Researcher: The target is the archaeal large ribosomal subunit protein eL30.

Target sequence: MSLDLNRAIQVAVRSGKVRMGFNEASRLLKLDKPKLVVLSENCPEDLRREIAYYCKLTNVPFIVYPGSSWDLGALCGRPHMVAILTIIDPGDSDILKIVEGR

Starting binder: SATRGRALEFLSFILVEQRAQPASEAFDDPGTLEGHEELARRHIRGKPDLILSVAERKAAAAPPGTPEREGYEEAVRIVREVRAE

Predicted starting complex, target first:
């Protein structure tokens, strides 16, 4: 089960529609109702609280990826940190099924 | 490089902790590693001695021979470069 999370994120990034960063996550939560928000384990507390608040208001699930923003960035194929990953369309990924079963 | 990416991550946390950069900006999508570095350098210029002091303390506290220590040492090098400008 947990081994599938890394691949599910990678597949969602490659085959779906995602956005990275706090401002895009904020914008999407207010306007477009994304499917899932993924936070790095070390996401700053203030930003995590704000994202969690908007997720609650909009009924969008969020999860904490068990790794740093550097680890999540690498998983997303980026040469920089990613503390907040917003999934608009999971594409071929099973990620929504994986988080639903949690 | 992995060390430079890790260093820039560490600098973003330091800048936010020291209130030298807003968290919402520091943890937005920089687009590229070079974009992340350019933004970090801009904010380091606002408080270069403070950021250097914090980076040096974190480097000294990190376990020797680890990617964490290497990342903080690279962060120190970046801050010193900016400070010398």
């Amino acid at each position: 089960m947990s081994l599938d999370l890394n691949r599910a994120i990678q597949v969602a990034v490659r085959s779906g529609k995602v956005r990275m960063g706090f401002n895009e996550a904020s914008r999407l939560l207010k306007l477009d109702k994304p499917k899932l928000v993924v936070l790095s384990e070390n996401c700053p507390e203030d930003l995590r609280r704000e994202i969690a608040y908007y997720c609650k208001l909009t009924n969008v699930p969020f999860i904490v990826y068990p790794g740093s923003s550097w680890d999540l960035g690498a998983l997303c194929g980026r040469p920089h940190m990613v503390a907040i990953l917003t999934i608009i369309d999971p594409g071929d990924s099973d990620i929504l099924k994986i988080v639903e079963g949690r | 490089s992995a060390t430079r990416g890790r260093a820039l991550e560490f600098l973003s946390f330091i800048l936010v902790e020291q209130r030298a950069q807003p968290a919402s900006e520091a943890f937005d999508d920089p687009g590229t590693l070079e974009g992340h570095e350019e933004l970090a350098r801009r904010h380091i210029r606002g408080k270069p001695d403070l950021i250097l002091s914090v980076a040096e303390r974190k480097a000294a506290a990190a376990p020797p021979g680890t990617p964490e220590r290497e990342g903080y040492e690279e962060a120190v090098r970046i801050v010193r470069e900016v400070r010398a400008e």

Modeller: All structures and binding effects here come from computation, not measurement.

Researcher: After A23S+T32S+G71A, does the binder hold the target more or less avidly?

Modeller: Far less avidly, the prediction says. Binder A23 rested against target L47, binder T32 grazed target H80, and binder G71 had no lasting contact. The variant has no reliable placement, and those modest contacts don't explain why. The starting design remains the template, our best so far.

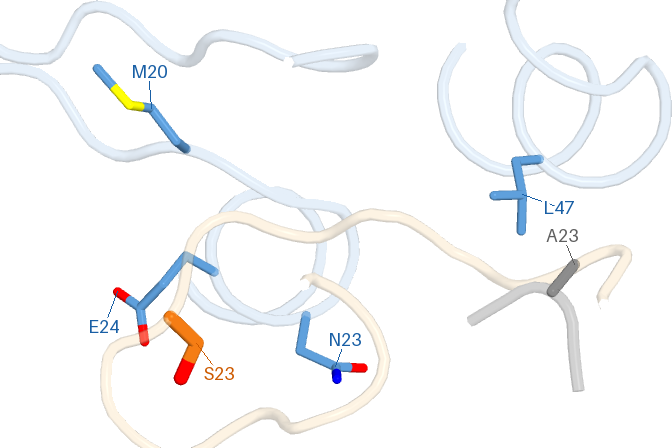
A23S overlaid on the earlier pose near target M20, N23, E24 and L47, with the old side chain gray, the new one orange and target residues blue. Each close-up shows one of several predicted models, with close polar atoms joined by dashes; the discussion ignores those that don't recur across predictions.

Researcher: True or false: R6Y+F13L+A23I weakens binding.

Modeller: True, predicted binding falls sharply, with no dependable pose. Binder R6 brushed target W70, while binder F13 lay against target N42 and P44. Leucine may cover that patch less well, or isoleucine at 23 may crowd target L47.

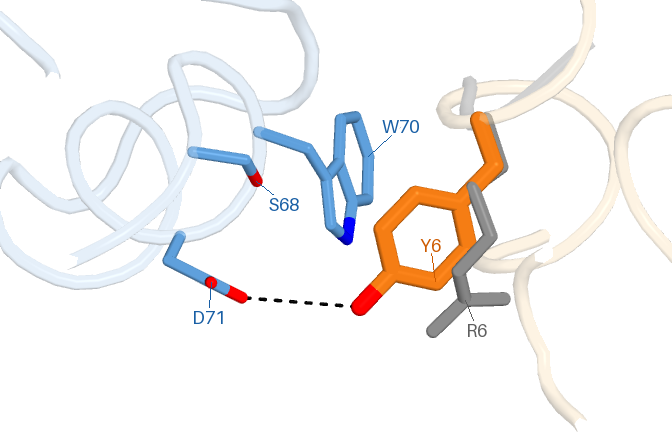
R6Y with target S68, W70 and D71.

Researcher: Does T3V+F10R improve binding, or is it a liability?

Modeller: It improves predicted binding and becomes the template. Neither position, both in the binder's first helix, steadily touches the target before or after, and binder F27 even loses its contact with target A83. The interface doesn't explain the gain, which might arise within the binder's fold.

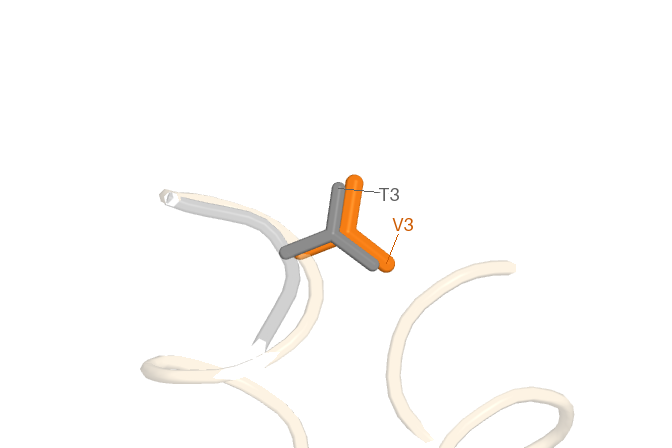
T3V, with no target residue near enough to draw.

Researcher: How does Q21I+A23S+G71A compare with the template?

Modeller: It probably outperforms it, and becomes the new template. Serine 23, in the binder's second helix, keeps alanine's contact with target L47 and adds a hydrogen bond to target D46. Binder F27 regains target A83, while binder positions 21 and 71 stay off the interface. The hydroxyl plausibly helps, though it isn't tested alone. A23S and G71A also appeared in the first step, so their company evidently matters.

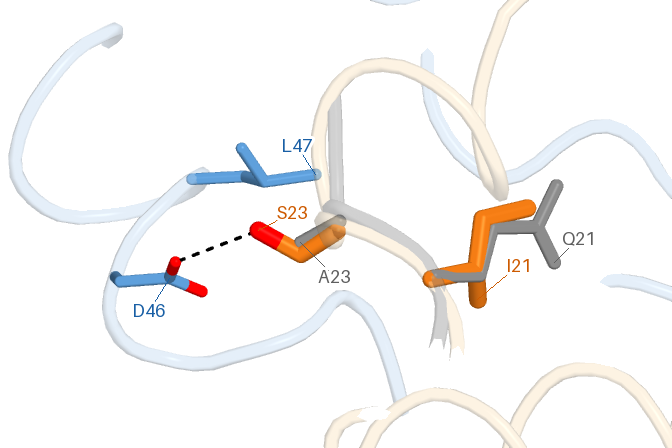
A23S and Q21I with target D46 and L47.

Researcher: Should I prioritize F27Y+D28P+L33I?

Modeller: No, expected binding drops steeply and the pose becomes uncertain. Binder F27 nestled among target P44, L47, M81 and A83, a greasy pocket that may reject tyrosine's hydroxyl. Binder D28 hydrogen-bonded to the side chain and backbone of target N23, which proline's ring cannot do. Binder L33 leaned on target P79.

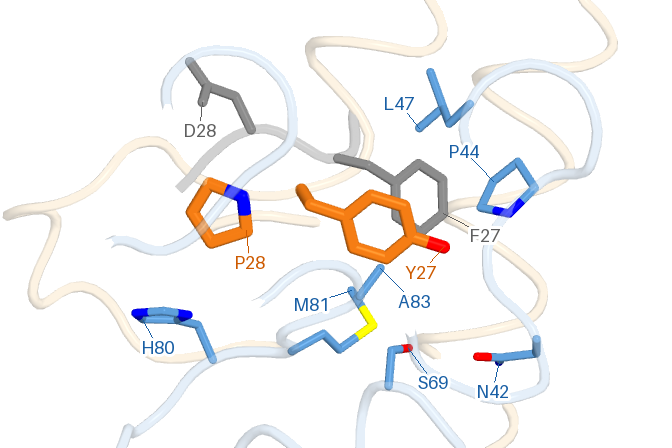
F27Y and D28P with target N42, P44, L47, S69, H80, M81 and A83.

Researcher: With G31P+H36S, is binding tighter or looser?

Modeller: Much looser, the model suggests, with no settled pose. Binder G31 only skimmed target R78 and H80, but proline could distort its loop. Serine at 36, in the binder's third helix, may be too short to replace histidine against target M81.

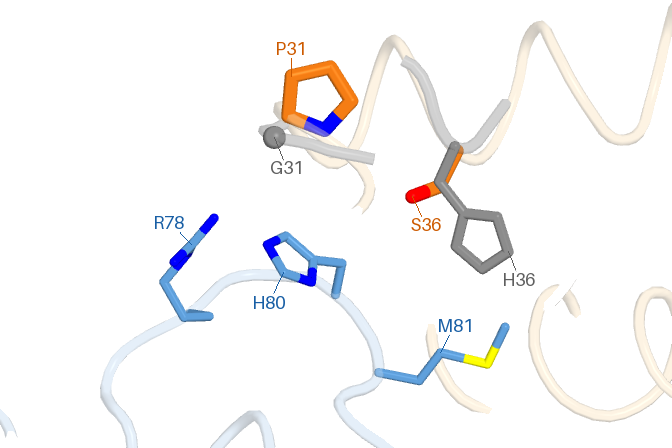
H36S and G31P with target R78, H80 and M81.

Researcher: True or false: F13E+S23M+D29E makes a weaker binder.

Modeller: True, far weaker in prediction, and it can't be placed reliably. Binder position 13 trades a ring against target P44 for a charge, and 23 gives up the hydroxyl that bonded to target D46. Binder D29 touched target M20 and formed a salt bridge with target R78; glutamate keeps the charge but may overreach.

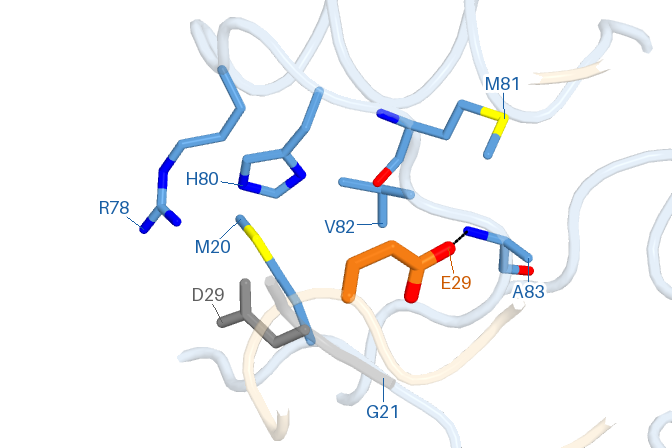
D29E with target M20, G21, R78, H80, M81, V82 and A83.

Researcher: Is R6A+S24G+P30L an improvement or a liability?

Modeller: A large predicted liability. Binder position 6, which had settled against target W70, now just grazes it. Glycine 24 scarcely reaches target F22, where serine packed, and leucine 30 loses proline's contact with target H80. Binder D28 also loses its bond to the backbone of target N23, and binder H36 shifts from target M81 to H80. Binder E9 gains packing on target S69, but the interface seems looser overall.

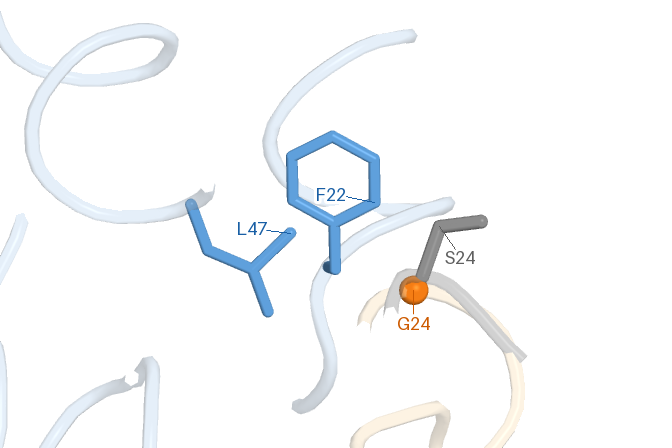
S24G with target F22 and L47.

Researcher: How does E9I+F27Y+G31A measure up?

Modeller: It probably falls far below the template, with no trustworthy pose. Binder E9 hydrogen-bonded to target N42 and S69 and to the backbone of S69 and W70, while packing on W70 and M81. Isoleucine cannot supply those bonds, although the pocket and loop replacements could also contribute.

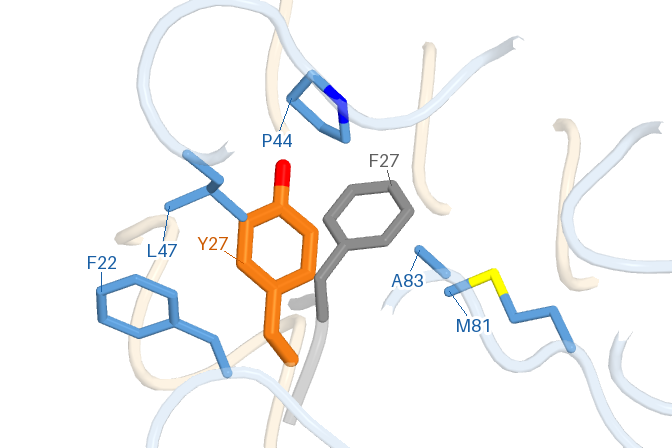
F27Y overlaid on the earlier pose, with target F22, P44, L47, M81 and A83.

Researcher: Does S23A+G31P+A55T deserve priority?

Modeller: No, predicted binding plunges and no clear pose emerges. Alanine 23 cannot hydrogen-bond to target D46, and proline again constrains the binder's loop. Binder A55, in the fourth helix, had no steady target contact.

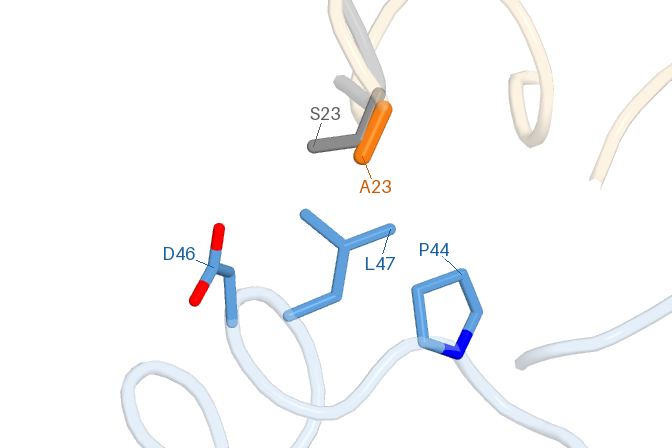
S23A with target P44, D46 and L47.

Researcher: After G31N+L33I, is binding more or less avid?

Modeller: Much less avid, going by the prediction. Yet binder position 31 still skims target R78 and H80, and 33 still packs on target P79, so the contacts offer no explanation. Perhaps the loop needs glycine's flexibility, or beta-branched isoleucine suits the third helix poorly.

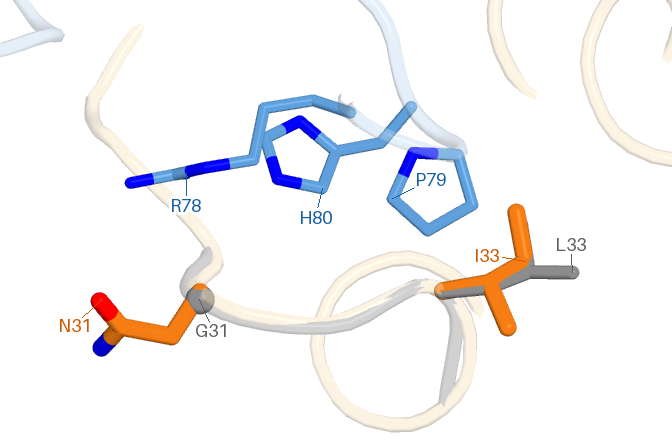
L33I and G31N with target R78, P79 and H80.

Researcher: True or false: A2L+D28H+P30S weakens the binder's grip.

Modeller: True, the modelled grip is far weaker and the pose unresolved. Binder A2 merely brushed target W70. Histidine may not reproduce binder D28's bonds to target N23, and serine lacks the rigid ring that binder P30 set against target H80.

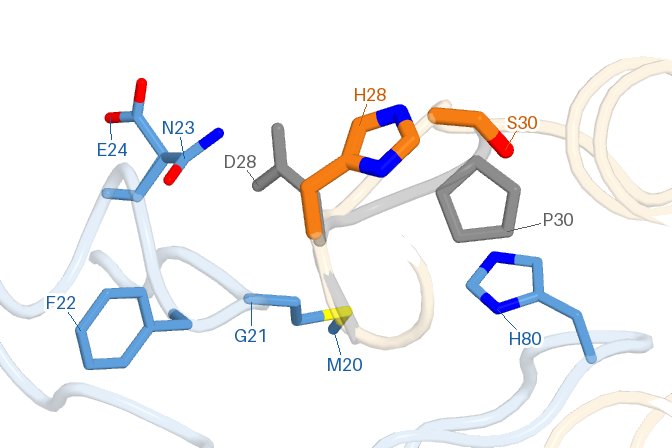
D28H and P30S with target M20, G21, F22, N23, E24 and H80.

Researcher: Does A2V+D29Q+T32S help or hinder?

Modeller: It is predicted to hinder greatly, leaving no convincing pose. Binder positions 2 and 32 made only glancing contacts, so I suspect glutamine 29, which lacks the charge to pair with target R78.

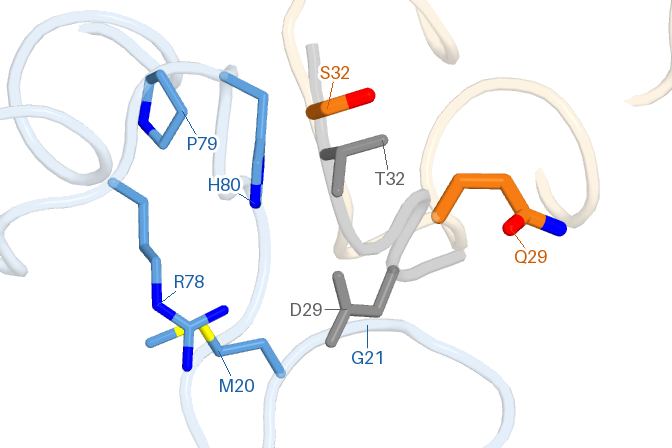
D29Q and T32S with target M20, G21, R78, P79 and H80.

Researcher: Where does E9L+D29L+L33A stand against the template?

Modeller: Probably far behind, without a credible pose. The leucines remove the binder carboxylates that engaged target N42, S69 and R78, and alanine offers target P79 less surface. Greasy side chains seem poor substitutes at those polar sites.

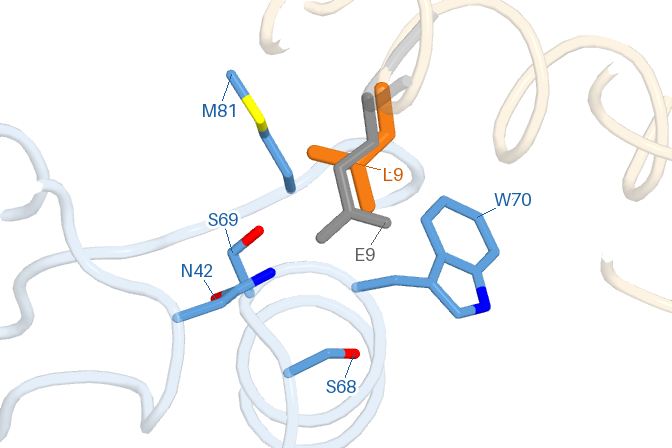
E9L overlaid on the earlier pose, with target N42, S68, S69, W70 and M81.

Researcher: Should I put E9G+F27L+D29E high on my list?

Modeller: No, computed binding falls heavily and the placement is unreliable. Glycine removes binder E9's whole side chain, leucine may underfill the pocket by target P44 and L47, and glutamate may misplace the charge facing target R78.

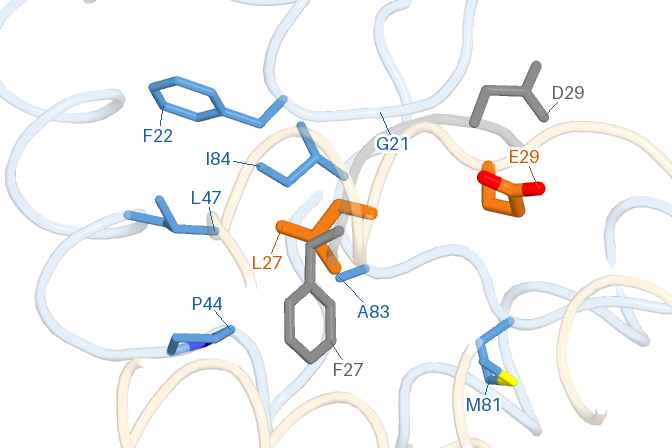
F27L and D29E with target G21, F22, P44, L47, M81, A83 and I84.

Researcher: Does A2R+E9Q+D28E bind more or less avidly?

Modeller: Far less avidly in the model, with no firm pose. Glutamine 9 turns one acceptor oxygen into a donor group, and glutamate 28 lengthens the reach toward target N23. Those bonds may need exact chemistry and spacing, though a bulky arginine near target W70 could matter too.

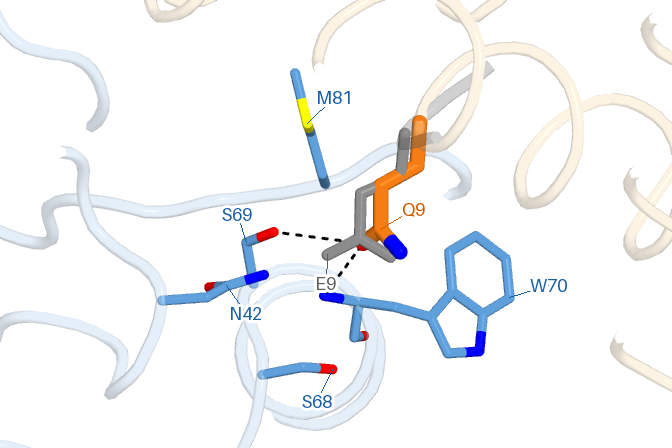
E9Q with target N42, S68, S69, W70 and M81.

Researcher: True or false: S24M+F27Y lowers affinity.

Modeller: True, predicted affinity drops greatly and the pose is in doubt. Binder S24 lay against target F22, whose backbone bonded to that of binder F27. Methionine might crowd this close approach. Every variant with tyrosine 27 has fared badly, but always alongside other replacements.

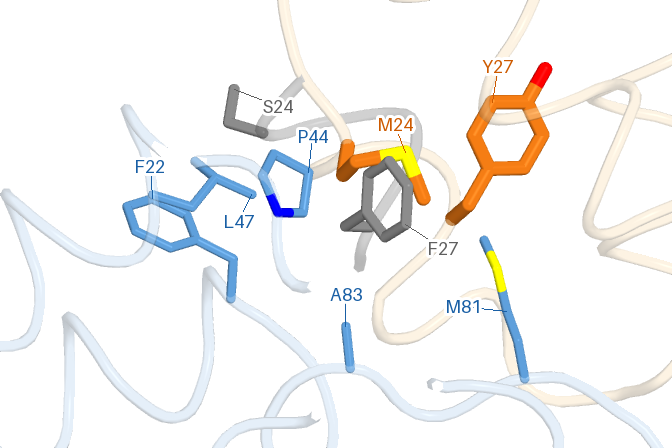
F27Y and S24M overlaid on the earlier pose, with target F22, P44, L47, M81 and A83.

Researcher: Is S23A+T32S+H36A a benefit or a liability?

Modeller: A predicted liability, plain but not drastic. Alanine 23 keeps target L47 but loses the bond to target D46. Alanine 36 gives up target M81 and only brushes H80, as position 32 does before and after. Binder E9 also loses its bond to the backbone of target S69. These losses plausibly add up.

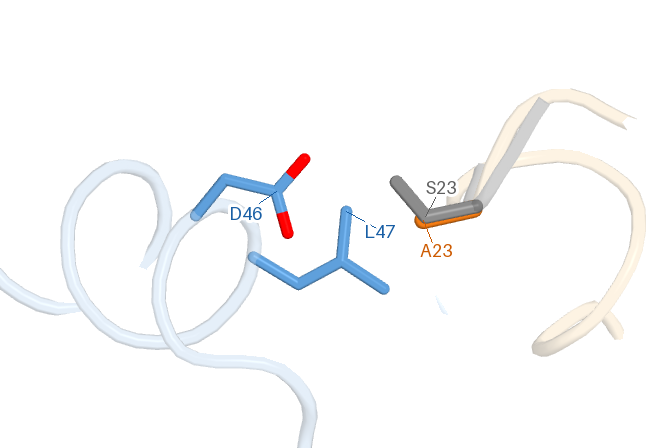
S23A with target D46 and L47.

Researcher: Would you prioritize D29Y+P30Q?

Modeller: No, expected binding falls a long way, with no assured pose. Tyrosine cannot form binder D29's salt bridge with target R78, and glutamine replaces the proline that met target H80 and presumably braced the loop.

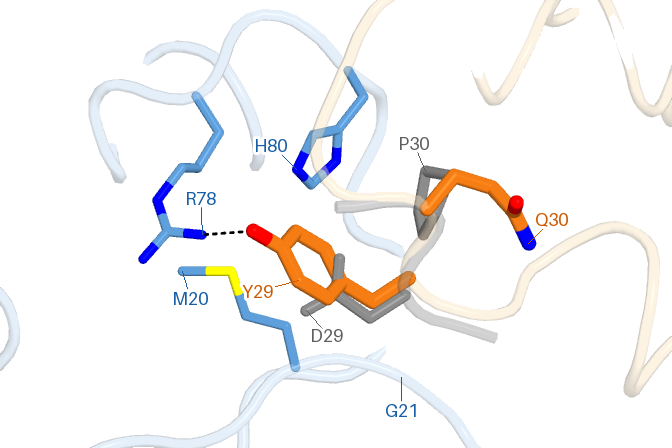
D29Y and P30Q with target M20, G21, R78 and H80.

Researcher: Which design comes out best?

Modeller: The template carrying T3V+F10R and Q21I+A23S+G71A. It is predicted to bind far better than the start, with a confidently modelled interface.

Final binder: SAVRGRALERLSFILVEQRAIPSSEAFDDPGTLEGHEELARRHIRGKPDLILSVAERKAAAAPPGTPEREAYEEAVRIVREVRAE

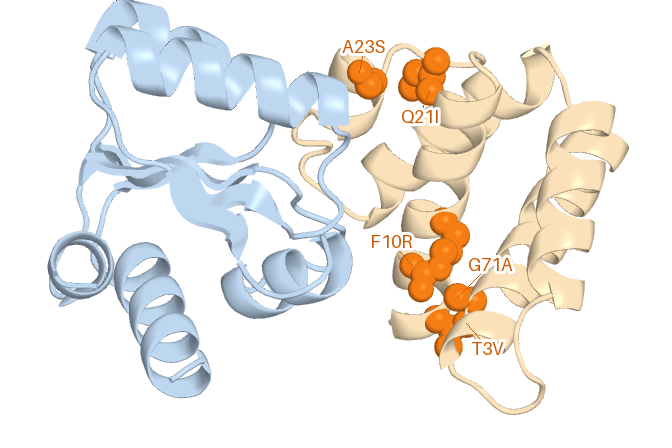
The whole final complex, with the target pale blue, the binder pale orange and side chains that differ from the start as orange spheres.

Researcher: What does this target want from a binder?

Modeller: The predictions favor phenylalanine at binder position 27, in the pocket of target P44, L47, M81 and A83, and at 13, against target N42 and P44. They favor specific acids on the binder: E9 for target N42, S69 and W70, D28 for target N23, and D29 for target R78. Small serines suit binder positions 23, bonding to target D46, and 24, beside target F22. Binder R6 packs on target W70, S12 and H36 on target M81, P30 on target H80, and L33 on target P79.

The predictions argue against neutralizing or lengthening those acids, swapping either phenylalanine, trimming the supporting side chains, or replacing the binder's loop residues P30 and G31. Since replacements always came in groups, each individual preference remains an inference.